The target is an Alba-like domain-containing DNA/RNA-binding protein from Synchytrium, or possibly one domain of it.

Target sequence: MENYRQKEVGEDDPPSDPEEIIITVNSKASQVSQQISKLLQDSLCNQANKEVVISGKGIAMNKAITVVELLKRSWNSHSGILNVSTELDSCKAADLWEPVTADLDRIYVIRNTPRIRLRVWTSTP

Starting binder: GSDSGEAIIELLLAALKLLLAFALQYGLPEIAKKIREKIKKAAAKMPKKEVEKEVKEALKEIKSYLSEEEAEKVEKTLKENIAEIASA

Backbone model:
């Protein structure tokens, strides 16, 4: 490894939704859950039938799940039925390892990062 | 309807989903497959004690593939996530 050092190249991400809420390790699950609950309640009041997608990659997957579970527990069933569908896919990333000497070839290491996408919408009882 | 029995089962189902995420994060696809099956069974009116057993088995199996440090992190994070969900 002393003959190589890592440089970040980028990720080959699957397409994302324009209205997606991306959960990171720094997201606060209760705050995001309350935000989503408000969005869905406002949508019901306006008869807009809004759909929200919550996603998280790698270690953020736990927080994405937590957000949706908090939402489910706090949801007032008298306001409507909360629906959730779950998708699992992966994101590919390539790490470039450049040699410290010009004699060695570049090495690309491919990483697969799991992603969860939780689609949430409301319907009338 | 939410009573304490349903609330406990829902919490145990959340634990299985969190364990599924850990299995995927640590590259344990066969364990992830087993946990998906446990979730399906638990959602089909499995008794609370059986769901609790499934959670314990899934956690134990994941930990058996991890270093001591990683296993401690998984268990700590699981407990923190569940406590946050339960306090809502």
């Amino acid at each position: 490894m002393e003959n190589y050092r890592q440089k970040e190249v980028g990720e080959d991400d699957p397409p994302s939704d324009p209205e997606e809420i991306i959960i990171t390790v720094n997201s606060k699950a209760s705050q995001v859950s309350q935000q989503i609950s408000k969005l869905l309640q406002d949508s019901l009041c306006n008869q807009a039938n809004k759909e929200v997608v919550i996603s998280g990659k790698g270690i953020a997957m736990n927080k994405a799940i937590t957000v949706v579970e908090l939402l489910k527990r706090s949801w007032n069933s008298h306001s409507g039925i909360l629906n959730v569908s779950t998708e699992l896919d992966s994101c590919k990333a390539a790490d470039l390892w450049e040699p410290v000497t010009a004699d060695l070839d570049r090495i690309y290491v491919i990483r697969n990062t799991p992603r969860i996408r939780l689609r949430v919408w409301t319907s009338t009882p | 309807g939410s009573d304490s029995g349903e609330a406990i089962i829902e919490l145990l189902l959340a634990a299985l989903k969190l364990l599924l995420a850990f299995a995927l994060q640590y590259g344990l696809p066969e364990i992830a497959k087993k946990i998906r099956e446990k979730i399906k069974k638990a959602a089909a009116k499995m008794p609370k004690k059986e769901v609790e057993k499934e959670v314990k088995e899934a956690l134990k199996e994941i930990k058996s593939y991890l270093s001591e440090e990683e296993a401690e992190k998984v268990e700590k994070t699981l407990k923190e996530n569940i406590a946050e969900i339960a306090s809502a």

All structures and all gains or losses in binding described here are computational predictions, and none has been checked by measurement.

Problem: What happens when L18I is made in the binder's first helix?

Solution: Predicted affinity falls sharply. Leu18 rests against the target's Asn62 and Ile65, whereas isoleucine reaches only Asn62. Although binder Leu11 picks up target Arg73, binder Phe22 leaves Asn62, and Gln25 loses its hydrogen bonds to Asn62 and the target's Gly58 backbone. Moving the side-chain branch closer to the backbone may unsettle these neighbors. The starting design remains the current lead.

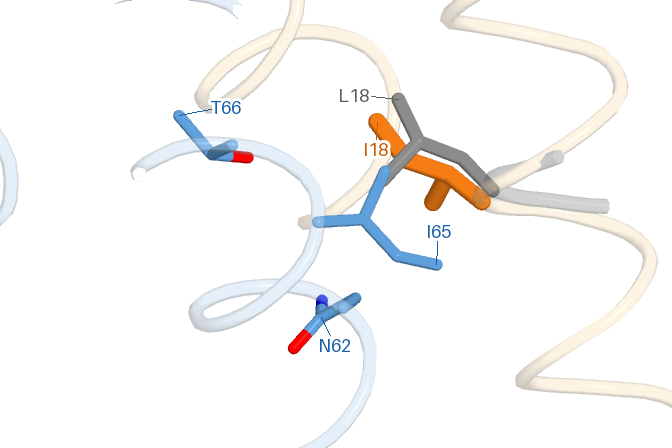
L18I beside target Asn62, Ile65 and Thr66, with the old side chain in gray, the new one in orange and target residues in blue. The close-ups each come from a single predicted structure, whose polar contacts are dashed; some don't hold up in repeat predictions, and the text doesn't count them.

Problem: How does A21V, one turn further along that helix, affect the design?

Solution: The modelled interaction gets stronger. Ala21 touches only the target's Met61, while valine also reaches Asn62 and Ile65. Its extra methyl groups probably fill spare room beside the nonpolar methionine and isoleucine. This mutant becomes the current lead.

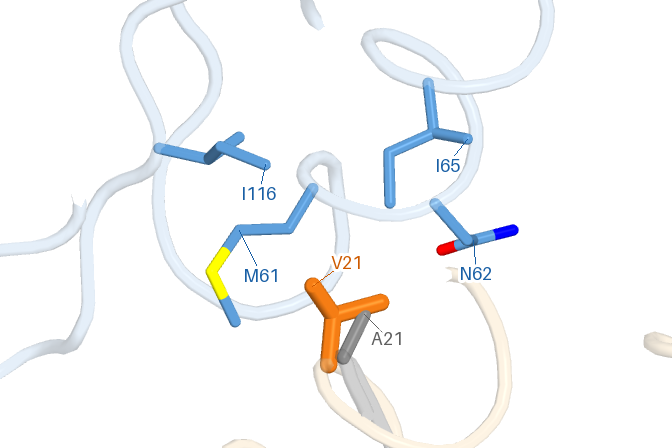
A21V with target Met61, Asn62, Ile65 and Ile116.

Problem: What does shortening a first-helix amide with Q25N do?

Solution: The mutant is predicted to bind more weakly. Gln25 lies against target Gly58 and Met61 and hydrogen-bonds to the Gly58 backbone and to Asn62. Asparagine keeps only the Gly58 contacts, apparently lacking the reach for the rest. The current lead keeps Gln25.

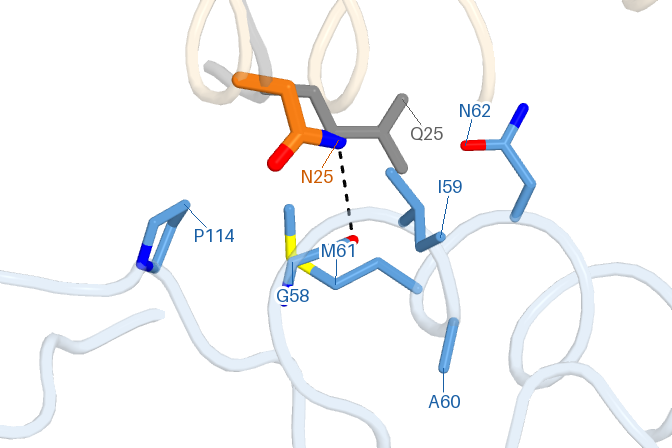
Q25N near target Gly58, Ile59, Met61 and Asn62.

Problem: How does the binder respond to N81E in its fourth helix?

Solution: It scores far below the current lead. Asn81 hydrogen-bonds to target Asn62. Glutamate retains that bond, leans against Asn62 and adds a bond to target Thr66, so the contacts alone do not explain the drop. One possibility is the cost of partly shielding a charge from water with only neutral partners. The substitution is dropped.

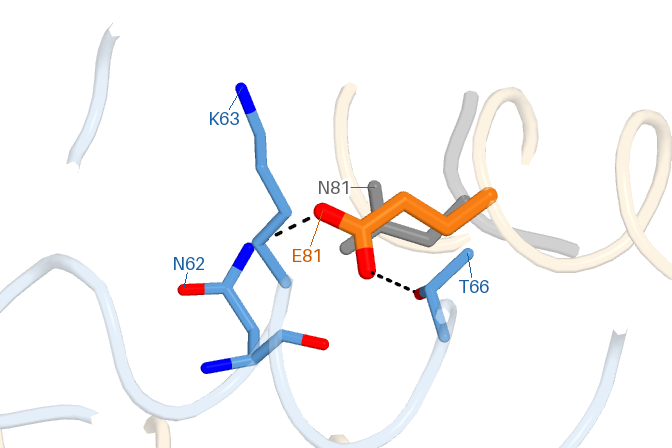
N81E with target Asn62, Lys63 and Thr66.

Problem: What follows from L24E in the first helix?

Solution: Predicted affinity falls steeply. Leu24 sits against the target's Leu88 and Pro114, but the glutamate mutant cannot be placed reliably on the target. A carboxylate is probably a poor match for this nonpolar patch, which offers it no hydrogen-bonding side chain. Leu24 stays.

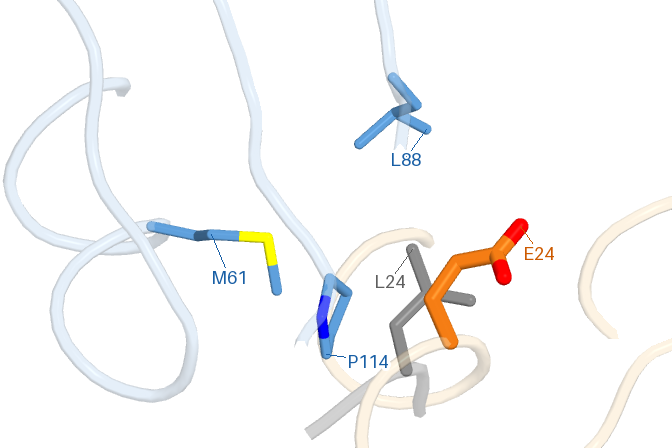
L24E with target Met61, Leu88 and Pro114.

Problem: What if Q25N is combined with T77I in the fourth helix?

Solution: The pair is predicted to bind far worse. In the current lead, Gln25 engages target Gly58, Met61 and Asn62, while Thr77 only grazes Asn62. The mutant has no dependable binding geometry. Since Q25N alone costs less, the bulkier, nonpolar isoleucine seems to add to the penalty, at least in this pairing. Neither is kept.

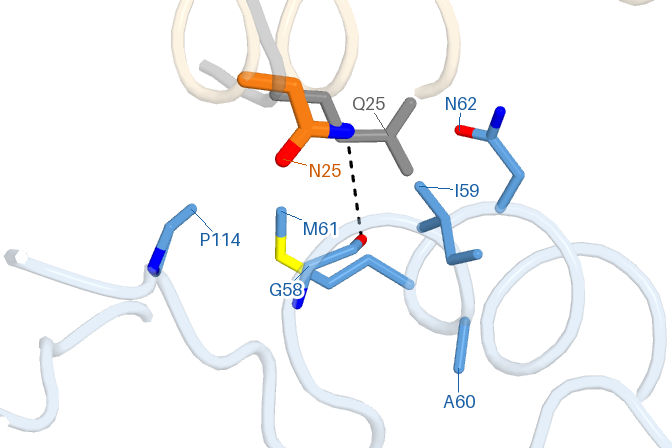
The Q25N substitution near target Gly58, Met61 and Asn62.

Problem: How do E84D and I85T, near the end of the fourth helix, fare together?

Solution: The modelled interaction gets much weaker. Glu84 normally lies against target Thr66 and Leu70. Ile85 covers target Thr66 and Glu69, and its backbone hydrogen-bonds to Arg73. The mutant's placement is too uncertain to read new contacts. Both substitutions remove carbon that may be needed for packing, but their effects cannot be separated, and both are discarded.

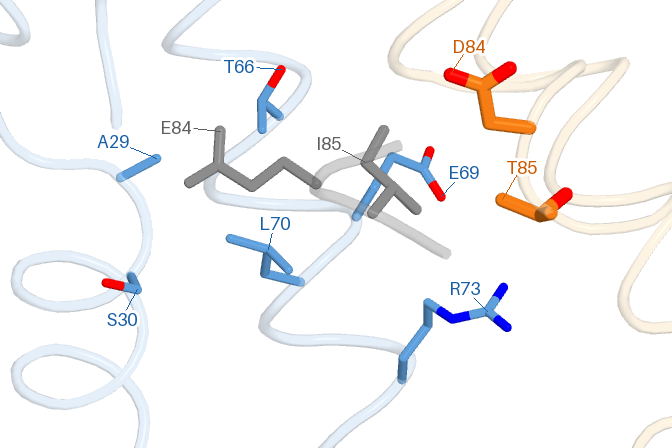
I85T and E84D, laid onto the earlier design's pose, near target Thr66, Glu69, Leu70 and Arg73.

Problem: What does I85Q do by itself?

Solution: This mutant scores far below the current lead. The fit of Ile85 against target Thr66 and Glu69 gives way to a complex that cannot be modelled with confidence. Glutamine is not short of length, so the position likely needs a compact, nonpolar side chain. Ile85 is retained.

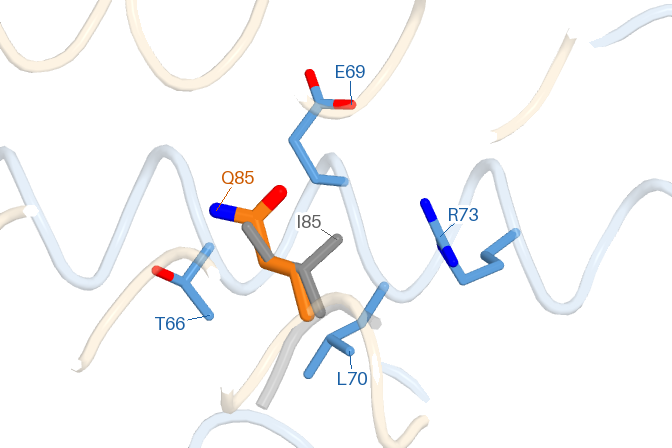
I85Q with target Thr66, Glu69, Leu70 and Arg73.

Problem: What is the effect of Q25M together with E84Y?

Solution: Predicted affinity drops a long way, and no trustworthy arrangement of the complex emerges. Methionine cannot reproduce the hydrogen bonds of Gln25 to target Gly58 and Asn62, and tyrosine puts a broad ring where Glu84 meets target Thr66 and Leu70. Either could be responsible. The current lead is unchanged.

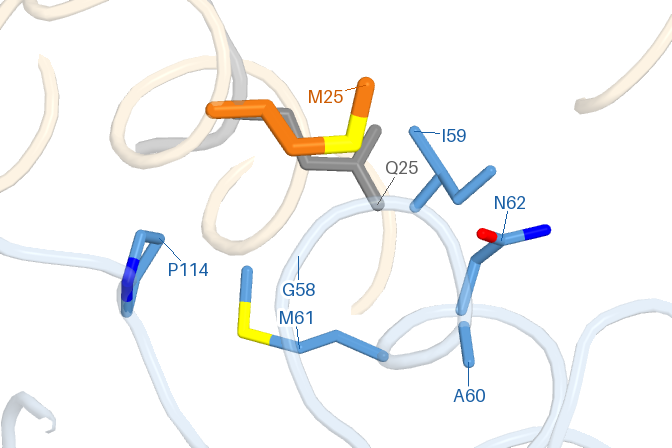
Q25M, laid onto the earlier design's pose, near target Gly58, Met61 and Asn62.

Problem: How do the neighboring substitutions L24M and Q25L behave?

Solution: The mutant is predicted to bind much more weakly. Met24 holds on to target Leu88 but loses Pro114. Leu25 lies against target Gly58, Ile59 and Met61 without glutamine's hydrogen bonds. Binder Val21 and Asn81 also lose touch with target Asn62. Extra nonpolar contact seems not to repay these losses, though neither substitution can be singled out. Both are set aside.

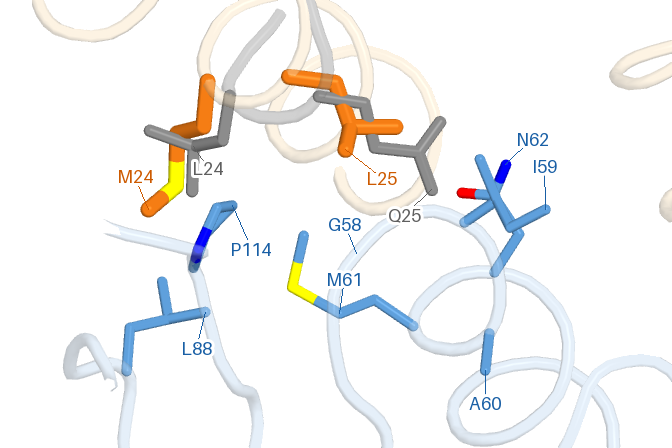
Q25L and L24M near target Gly58, Ile59, Met61, Asn62, Leu88 and Pro114.

Problem: What happens when L18Q puts an amide in the middle of the first helix?

Solution: The modelled interaction weakens. Gln18 hydrogen-bonds to target Asn62 and Thr66, but gives up leucine's contact with Ile65, and binder Asn81 loses its own bond to Asn62. The new bonds may simply replace ones to water while nonpolar packing is lost. The current lead keeps Leu18.

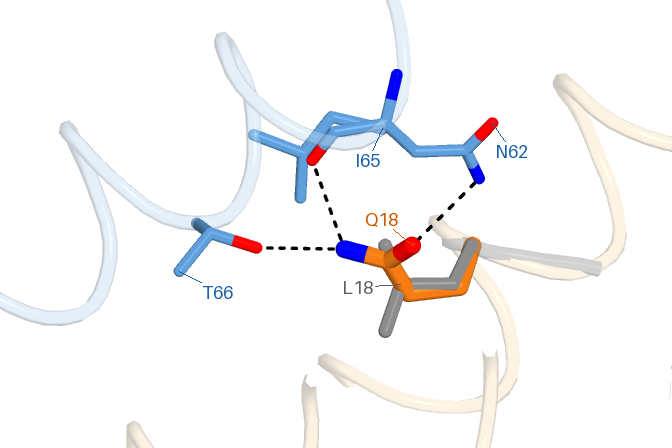
L18Q with target Asn62, Ile65 and Thr66.

Problem: What comes of pairing F22N in the first helix with E69K in the binder's fourth?

Solution: Predicted affinity rises. Where Phe22 only leans on target Asn62, Asn22 hydrogen-bonds to it, a natural pairing of amides. Binder residue 69 has no lasting target contact as glutamate or lysine. The surroundings also adjust: binder Thr77 settles against Asn62 and Asn81 bonds to target Thr66, while Val21 leaves Asn62 and Gln25 loses its bonds to Gly58 and Asn62. The new amide pairing is a plausible cause, but neither substitution is tested alone. Both join A21V in the current lead.

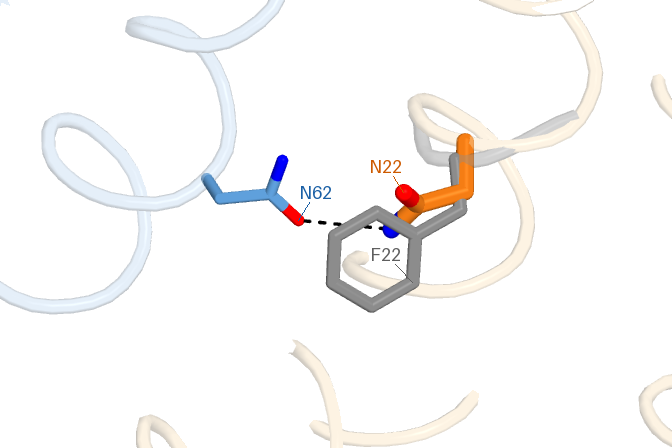
F22N with target Asn62.

Problem: How does A44K, in a binder loop, affect the prediction?

Solution: The mutant is predicted to bind worse. Neither alanine nor lysine makes steady contact with the target, yet binder Thr77 leaves target Asn62 and Asn81 loses its bond to Thr66. The effect appears indirect, and the contacts do not show how it arises. Ala44 stays.

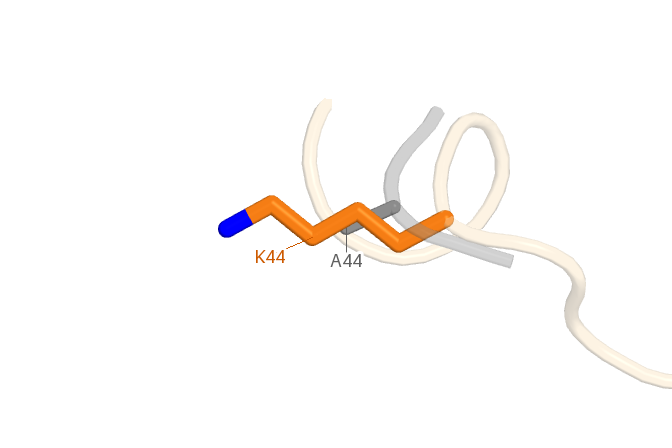
A44K, with no target residue close enough to be drawn.

Problem: What does the charge reversal E37K do in the binder's second helix?

Solution: Predicted affinity is essentially unchanged. Neither side chain engages the target consistently, which probably explains why either charge is tolerated. The substitution is not carried forward.

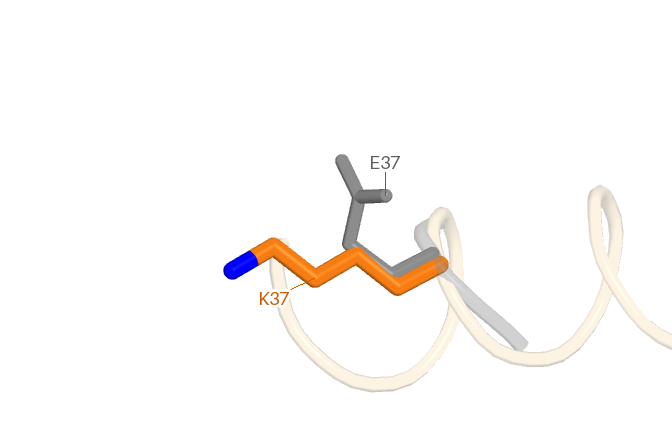
E37K, with no target residue near enough to be shown.

Problem: How does L18I fare now that the current lead carries A21V, F22N and E69K?

Solution: It scores about level with the current lead. Isoleucine keeps target Ile65 and gives up Asn62, the reverse of its earlier behavior. Holding Ile65 may be what matters, and the Phe22 and Gln25 contacts it disturbed before are already gone. A substitution's cost evidently depends on its neighbors. Leu18 is kept.

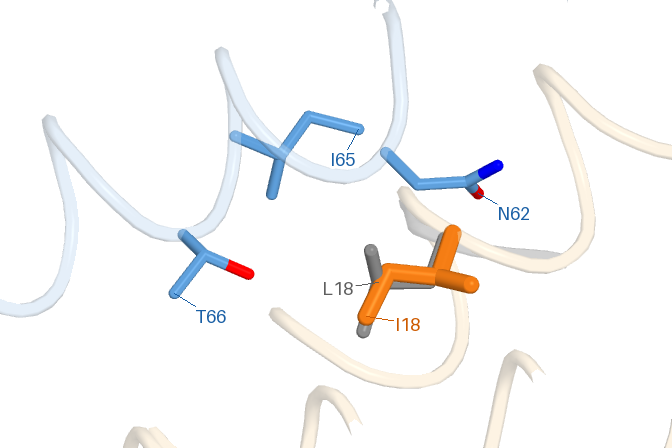
L18I with target Asn62, Ile65 and Thr66.

Problem: What does N81E do in this same background?

Solution: The mutant is predicted to bind more weakly. Asn81 bonds to target Thr66, whereas glutamate bonds to and rests on Asn62. Binder Val21 regains Asn62 and Gln25 regains Met61 and its Gly58 backbone bond, but Thr77 leaves Asn62 and Glu84 leaves Thr66. A longer, charged side chain again seems to suit this neutral site poorly. Asn81 remains.

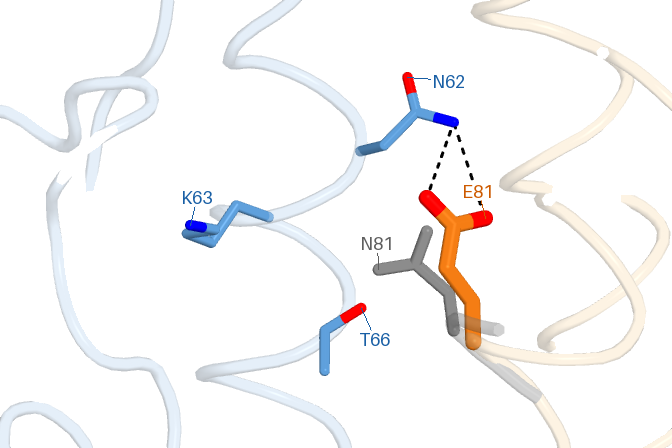
N81E beside target Asn62, Lys63 and Thr66.

Problem: What is the result of L24S with N81V?

Solution: The modelled interaction gets far weaker. Ser24 touches target Pro114 but not Leu88, and Val81 merely brushes Asn62 and Thr66, unable to make asparagine's hydrogen bond. Binder Leu20 and Val21 pick up target Leu88 and Ile116, respectively, but Lys17 loses both Ile65 and its salt bridge to target Glu69. With both helices affected, the loss cannot be assigned to one substitution. Neither is adopted.

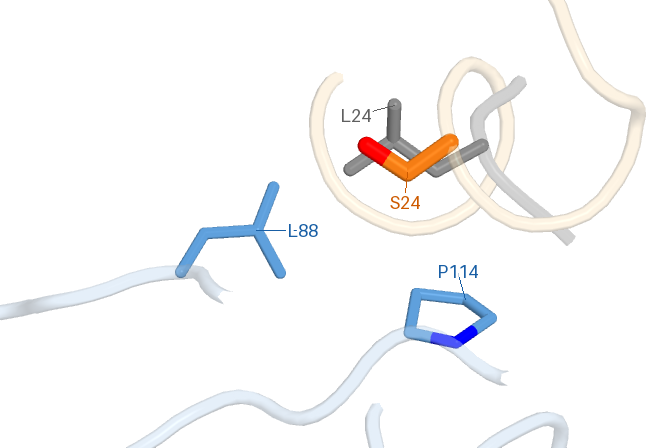
L24S with target Leu88 and Pro114.

Problem: What if N81E is accompanied by K17L in the first helix?

Solution: The pair is predicted to bind about as well as the current lead. Lys17 lies on target Ile65 and forms a salt bridge with Glu69, but sits near the like charge of target Lys72. Leucine sheds both charge interactions and lies on Ile65 and Ile116, while binder Leu20 gains target Leu88. Glu81 again trades Thr66 for Asn62. Because N81E alone is unfavorable, K17L appears to compensate, perhaps through nonpolar packing. The current lead stands.

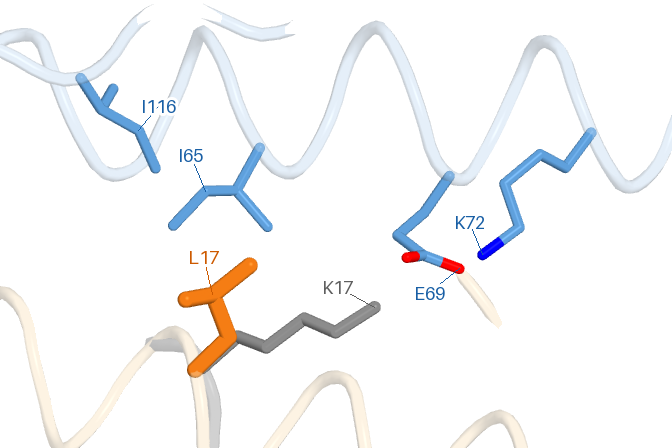
K17L with target Ile65, Glu69, Lys72 and Ile116.

Problem: How does N81E combine with L18I?

Solution: Predicted affinity falls heavily. Ile18 keeps target Ile65 but loses Asn62. Glu81 preserves the bond to Thr66 and rests on Asn62, and binder Leu20 gains target Leu88. These modest shifts do not explain why the pair does worse than either substitution alone in this background. Both are left out.

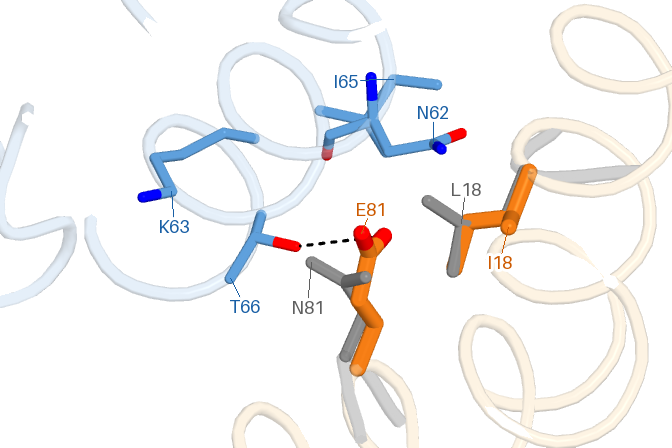
N81E and L18I with target Asn62, Lys63, Ile65 and Thr66.

The best design overall carries A21V, F22N and E69K. It is predicted to bind far better than the starting binder, and its interface is modelled with confidence.

Final binder: GSDSGEAIIELLLAALKLLLVNALQYGLPEIAKKIREKIKKAAAKMPKKEVEKEVKEALKEIKSYLSEKEAEKVEKTLKENIAEIASA

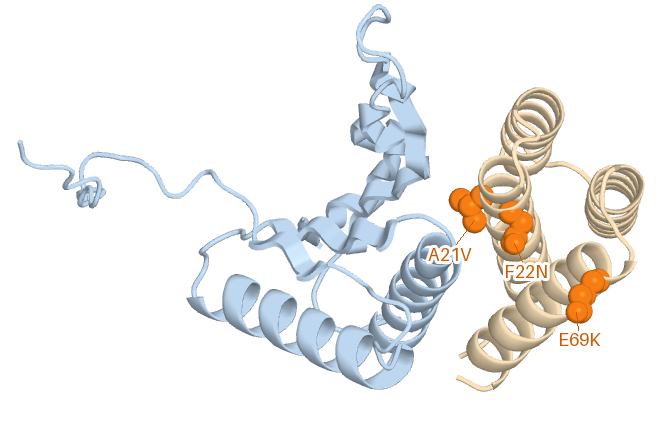
The final complex, with the target in pale blue, the binder in pale orange and the side chains that differ from the start as orange spheres.

Against this target, the predictions favor nonpolar packing from the binder's first helix: Leu18 and Val21 against target Ile65, with Val21 also on Met61, and Leu24 against target Leu88 and Pro114. Binder Lys17 pairs with target Glu69, although leucine appears workable there, on the evidence of a double mutant. On the fourth helix, they favor Glu84 against target Thr66 and a compact, nonpolar Ile85 against target Thr66, Glu69 and Arg73.

Around the target's Asn62 and Thr66, they favor neutral polar side chains: binder Asn22 (tested only alongside E69K), Thr77 and Asn81. Binder position 25 does best with glutamine, which in the final design lies on target Gly58 and bonds to the Ile59 backbone.

The predictions argue against polar replacements at binder positions 18, 24 and 85, a shorter side chain at 25, glutamate at 81 and lysine in the loop at 44. Added hydrogen bonds are no guarantee of tighter predicted binding, and a substitution tolerated in one background can be costly in another.